Substitutions in a nanobody against a nucleoside diphosphate kinase regulator

The target was the nucleoside diphosphate kinase regulator from Massilia, possibly a single domain of it. The site spanned strands, loops and helical residues, combining hydrophobic and charged side chains.

Target sequence: MTHKLPRIFVSSTDFERLMARLRALPIADADRLQGLADELDRADVRDCRAMPADVVMMGSTVTFAIGTGADLTLTLVYPDEMDGQADRISVFAPVGSALLGLPVGARIEWPRPDGLTQLITIKQVS

Starting nanobody sequence: QVQLVESGGGLVQAGGSLRLSCAASGRTGSINAIGWFRQAPGKEREIVGAINYELERIYYADSVRGRVTISRDYAQNTVYLQMNSLKPEDTAVYYCAASLSDNYGLVDRPEEYDYWGQGTQVTVSS

Structure prediction before any mutation:
Amino acid sequence: MTHKLPRIFVSSTDFERLMARLRALPIADADRLQGLADELDRADVRDCRAMPADVVMMGSTVTFAIGTGADLTLTLVYPDEMDGQADRISVFAPVGSALLGLPVGARIEWPRPDGLTQLITIKQVS
Amino acid sequence: QVQLVESGGGLVQAGGSLRLSCAASGRTGSINAIGWFRQAPGKEREIVGAINYELERIYYADSVRGRVTISRDYAQNTVYLQMNSLKPEDTAVYYCAASLSDNYGLVDRPEEYDYWGQGTQVTVSS
Repeated sequence: MTHKLPRIFVSSTDFERLMARLRALPIADADRLQGLADELDRADVRDCRAMPADVVMMGSTVTFAIGTGADLTLTLVYPDEMDGQADRISVFAPVGSALLGLPVGARIEWPRPDGLTQLITIKQVS
Repeated sequence: QVQLVESGGGLVQAGGSLRLSCAASGRTGSINAIGWFRQAPGKEREIVGAINYELERIYYADSVRGRVTISRDYAQNTVYLQMNSLKPEDTAVYYCAASLSDNYGLVDRPEEYDYWGQGTQVTVSS
């Protein structure tokens, strides 16, 4: 189920907030987010002052591509911050989970619910 | 194939609230987006809002922004449209629709949707 992925970097603040939200999930939602929970369990958790500059964090605006598609520029937010603005992506969305903690230039295969895989390429973080 | 059933419509006083449900069944793993549309008598069907499944990007039409919320129940394969502060001009048949396209952009046009529900009547009295 979980792909072998490089360790992600997560600030201690983001780690605590993400883990709290994951622990509060209903069982059905927890199952579909197990991949994110596994990545957080193995994350390189750092104080925010020690975070690498080009890594996707909660609140980052990320430019990325999925497969051969056009670039998307979206801001990574917690699920409760999804307020209908078209430029936000939830960290609990499948693609959002794949972006967290990765640096510019990272390429990651992320399994879809339909059994196919997508290649996500991170092009810019601000 | 995908089947969509709307529910929750009815008669409500101006200023009131309704929550519409769009229950999906069949090959729901292929759904990329759910859109809510409405059609008033003598008018063309118009977007109310949409949610993309992989990105969980949410869009609201300007005419309803601030008064509606789209949410998703993963366990029940159901998307909700919560409508508040209803006005007589919100009177319409409301439809949910499913898109199976691999389009990761916003899917706000009816022709991008492959399956449609039967619709549920919402009537707002003054």

Residues are numbered sequentially along each chain, not by an antibody scheme. All structures and binding changes came from a model's predictions for each mutant, and none was measured.

The starting binder engaged the target mainly through its CDR2 loop. Its Glu54 formed a salt bridge with target Arg112, its Leu55 lay against target Ile89 and Val95, and its Glu56 and Arg57 met target Ala93 and Leu74, respectively. In CDR3, Asp102 also paired with target Arg112, while Tyr104 reached target Ile66 and Gln118.

1. When arginine 57 was changed to serine, the predicted complex was weaker. The arginine had rested against target Leu74 and hydrogen-bonded to the backbone of target Ala86. Serine may have been too small and polar to cover the leucine, although the mutant could not be placed reliably. The starting design remained the current lead.

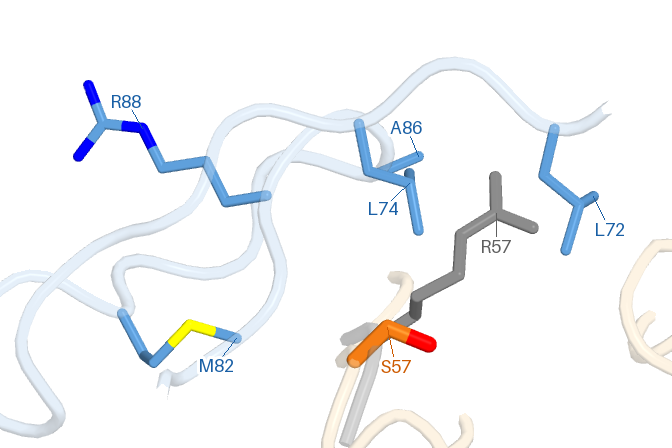
Arginine 57 (gray) to serine (orange), with target Leu72, Leu74, Met82, Ala86 and Arg88 in blue. Each close-up shows one of several predicted models, with close polar atoms joined by dashes; the text follows the consensus of the predictions, so the two can differ.

2. The model suggested that tyrosine 53 to leucine, glutamate 54 to tyrosine and serine 101 to glycine together left affinity far higher than before. Position 54 gave up its salt bridge but kept a backbone hydrogen bond with target Val95, and the new ring lay against target Trp110, Arg112 and Pro113, all good partners for an aromatic face. Binder Leu53 only grazed target Pro94, as the tyrosine had, and Gly101 came into light contact with target Arg112. Binder Tyr104 gained contact with target Trp110 and lost its hydrogen bond to Gln118. The aromatic packing plausibly helped, but no substitution was tested alone. All three were carried forward.

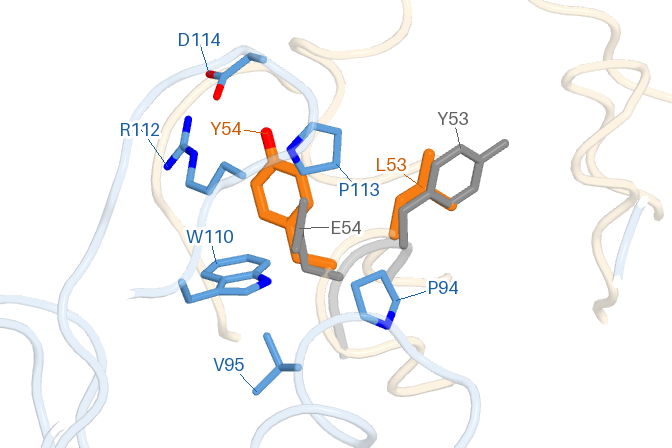
Glutamate 54 to tyrosine and tyrosine 53 to leucine, near target Pro94, Val95, Trp110, Arg112 and Pro113.

3. The computed outcome of isoleucine 58 to threonine was a gain in binding. This CDR2 isoleucine had sat against target Gly84, whereas threonine only brushed Gly84 and Ala86. Elsewhere, binder Tyr54 gained a hydrogen bond to target Arg112, and binder Tyr104 settled against target Gln118 and regained that hydrogen bond. A smaller, more polar residue may have let the loops seat better. This mutant became the current lead.

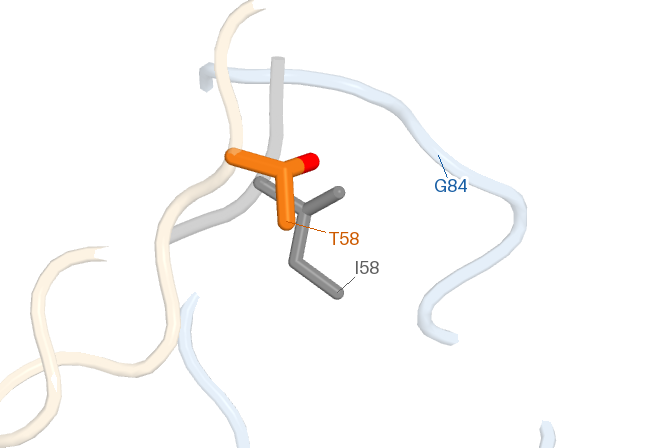
Isoleucine 58 to threonine, beside target Gly84.

4. In the arginine 57 to histidine mutant, predicted recognition of the target was poorer than in the current lead. Histidine still met target Leu74, but its hydrogen bond went to the backbone of target Arg88 instead of Ala86. Binder Gly101 lost the backbone hydrogen bond it had by then made to target Arg112, and binder Tyr104 lost its packing against target Gln118. A salt bridge gained between binder Asp102 and target Arg112 apparently did not compensate.

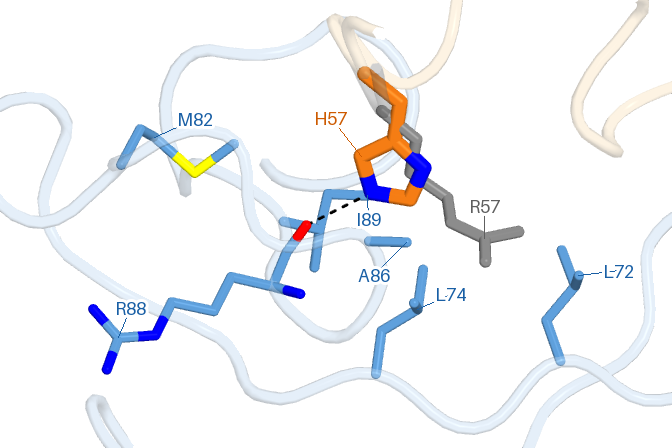
Arginine 57 to histidine, near target Leu72, Leu74, Ala86, Arg88 and Ile89.

5. The binder bearing glycine 101 to lysine was predicted to underperform the current lead by a wide margin. The glycine backbone had hydrogen-bonded to target Arg112, while lysine found no lasting partner. Binder Tyr104 also lost target Trp110, though binder Asp102 again paired with target Arg112. A long, positive side chain may have reshaped CDR3 or been unwelcome near the arginine.

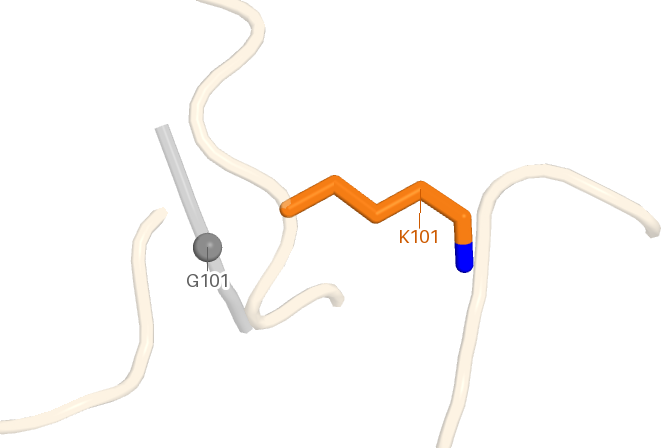
Glycine 101 to lysine, with no target residue close enough to be drawn.

6. Compared with the current lead, the binder carrying leucine 53 to phenylalanine, leucine 55 to threonine and arginine 57 to lysine showed a large loss of predicted affinity. Binder Leu55 had nestled among target Phe64, Ile89 and Val95, a hydrophobic patch that the shorter, polar threonine would probably fill poorly. However, the mutant had no dependable binding geometry, and the changes beside target Pro94 and Leu74 could also have contributed.

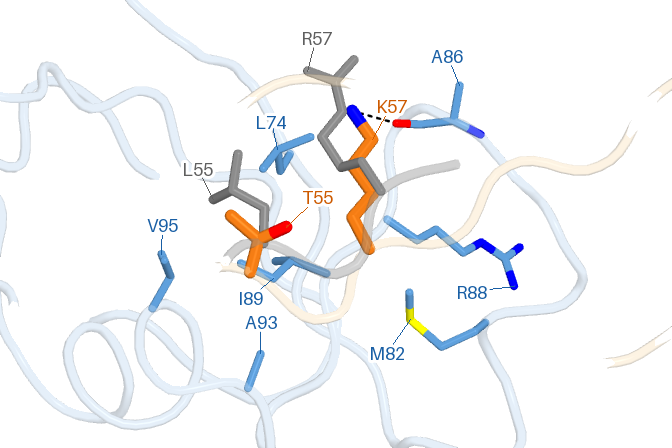
Leucine 55 to threonine and arginine 57 to lysine, near target Leu74, Ala86, Ile89 and Val95.

7. When leucine 55 to threonine, arginine 57 to glutamine and tyrosine 104 to arginine were introduced, the modelled complex was far weaker. Binder Tyr104 had lain against target Ile66, Trp110 and Gln118 and hydrogen-bonded to Arg112 and Gln118. Arginine removed that ring and would have brought a positive charge near target Arg112. With CDR2 also altered and the mutant's placement uncertain, the loss could not be assigned to one substitution.

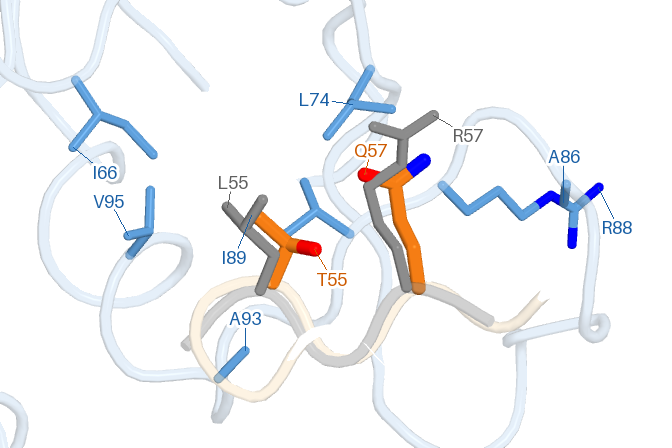
Leucine 55 to threonine and arginine 57 to glutamine, near target Ile66, Leu74, Ala86, Ile89 and Val95.

8. The model suggested that serine 30 to arginine left affinity lower than before. This CDR1 serine had only skimmed target Arg112 and Asp114. Arginine made fuller contact with Asp114, though without a salt bridge, and binder Tyr104 lost both its packing and its hydrogen bond with target Gln118. The new contact seemed to come at the expense of CDR3.

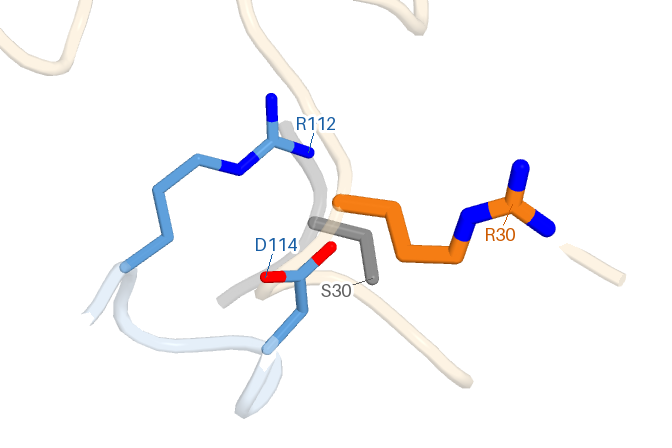
Serine 30 to arginine, beside target Arg112 and Asp114.

9. The predicted outcome of tyrosine 54 to phenylalanine, glutamate 56 to serine and aspartate 102 to glutamate was a large loss of binding. Phenylalanine lacked the hydroxyl that could hydrogen-bond to target Arg112, and serine offered less surface to target Ala93. Binder Asp102 had made only glancing contact with target Arg112 and Gln118. No trustworthy arrangement emerged, and the three effects could not be separated.

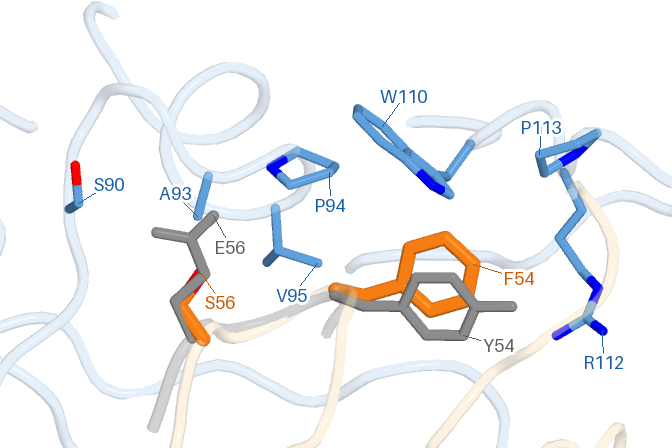
Tyrosine 54 to phenylalanine and glutamate 56 to serine, near target Ala93, Val95, Trp110, Arg112 and Pro113.

10. In the arginine 57 to valine mutant, predicted recognition improved over the current lead. Valine gave up the hydrogen bond to the backbone of target Ala86, but fitted against both Leu74 and Ala86. Since serine and histidine had each fared worse than arginine, compact hydrophobic contact seemed to matter more here than small size alone or a hydrogen bond. This mutant became the current lead.

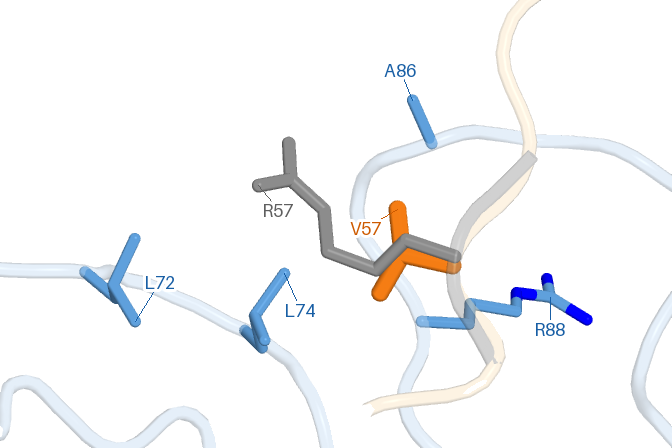
Arginine 57 to valine, near target Leu72, Leu74, Ala86 and Arg88.

11. The binder bearing asparagine 52 to phenylalanine fell far short of the current lead in predicted binding. The asparagine had made no consistent contact with the target, and the mutant could not be positioned with confidence, so contacts did not explain the result. A bulky ring may have distorted the neighboring stretch of CDR2.

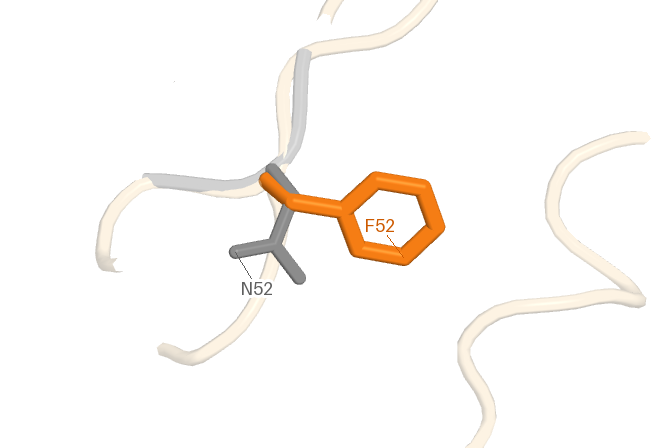
Asparagine 52 to phenylalanine, with no target residue near enough to show.

12. Relative to the current lead, the binder carrying aspartate 108 to arginine showed a loss of computed affinity. Neither residue at this CDR3 position engaged the target steadily, and the only change in contacts was an added salt bridge between binder Asp102 and target Arg112. That left the cost of the charge reversal unexplained.

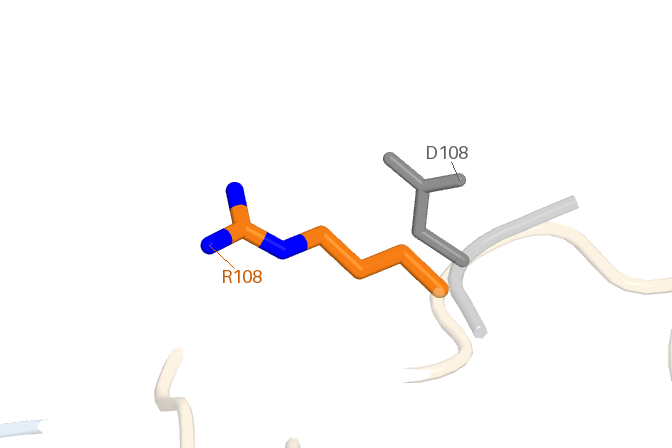
Aspartate 108 to arginine, with no target residue within drawing range.

13. When leucine 106 was changed to lysine, the predicted complex was far weaker. Neither side chain held a contact with the target, yet binder Tyr54 shifted toward target Ile66, Pro94 and Val95, losing Trp110, Pro113 and its hydrogen bond to Arg112. The CDR3 leucine may therefore have supported the binding loops from within the nanobody, a role ill suited to a charged residue.

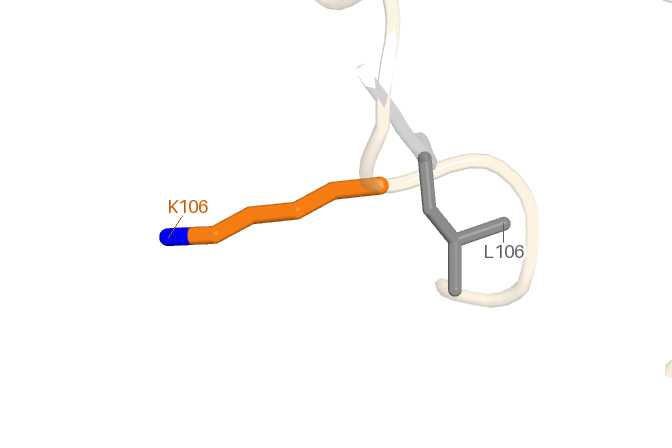
Leucine 106 to lysine, with no target residue close enough to appear.

14. The model suggested that asparagine 52 to phenylalanine, valine 107 to leucine and glutamate 112 to aspartate left affinity far lower than before. None of these binder positions had been in steady contact with the target, and the mutant's placement was unresolved. Phenylalanine 52 had already caused a large predicted loss alone and could account for this one, leaving the effects of the two conservative CDR3 substitutions unknown.

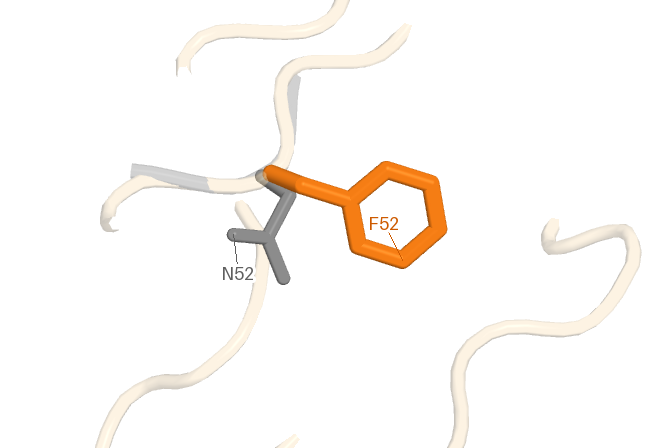
Asparagine 52 to phenylalanine in the triple mutant, with no target residue near enough to draw.

15. The computed outcome of leucine 55 to phenylalanine, glutamate 56 to aspartate and aspartate 102 to tyrosine was a large loss of binding. Binder Leu55 had been surrounded by target Phe64, Leu74, Ile89 and Val95, where phenylalanine may have been too bulky. Aspartate shortened the side chain facing target Ala93, and tyrosine added bulk near target Arg112 and Gln118. Without a reliable structure or single mutants, any of these could have been responsible.

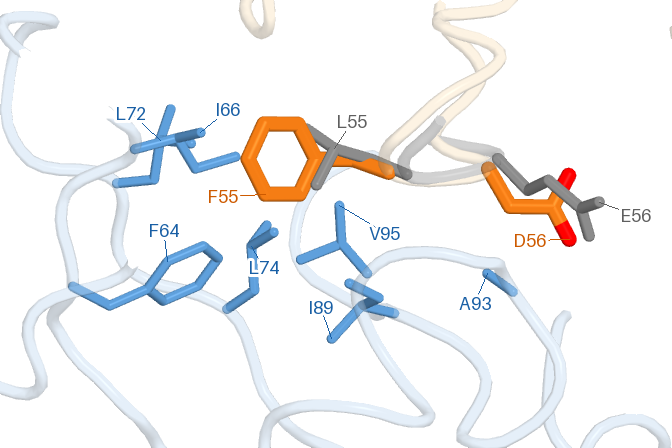
Leucine 55 to phenylalanine and glutamate 56 to aspartate, laid onto the earlier design's pose, near target Phe64, Leu74, Ile89, Ala93 and Val95.

The best design overall was mutant 10, which differed from the start by Leu53, Tyr54, Val57, Thr58 and Gly101. It was predicted to bind far better than the starting nanobody, with moderate confidence in its interface.

Final sequence: QVQLVESGGGLVQAGGSLRLSCAASGRTGSINAIGWFRQAPGKEREIVGAINLYLEVTYYADSVRGRVTISRDYAQNTVYLQMNSLKPEDTAVYYCAASLGDNYGLVDRPEEYDYWGQGTQVTVSS

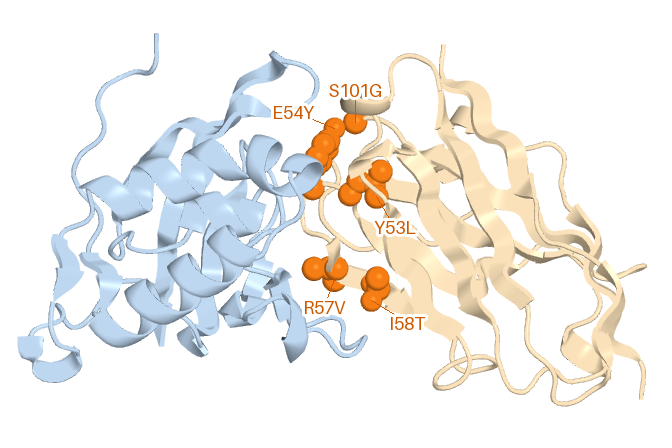
The final complex, with the target pale blue, the binder pale orange and the side chains that differ from the start as orange spheres.

The predictions favored an interface carried by binder positions 54 to 57 in CDR2, together with 101 and 104 in CDR3. On one side, aliphatic residues suited the target's hydrophobic surface: leucine at 55 against target Phe64, Leu74, Ile89 and Val95, and valine at 57 against target Leu74 and Ala86, with the small, polar threonine preferred to isoleucine at 58. On the other, tyrosines at 54 and 104 met target Trp110 and hydrogen-bonded to Arg112, which also bonded to the backbone of binder Gly101. Binder Glu56 covered target Ala93, and framework Tyr60 and Tyr74 met target Gly84 and Arg32, respectively. The preferences at 54, 55, 56 and 104 were less certain, because those positions changed only in combinations.

The predictions disfavored serine or histidine at 57, phenylalanine at 52, and new positive side chains at 30, 101, 106 and 108. Restoring the salt bridge from binder Asp102 to target Arg112 never accompanied an improvement. They also favored keeping binder Asn52 and Leu106, which appeared to matter despite making no steady contact with the target.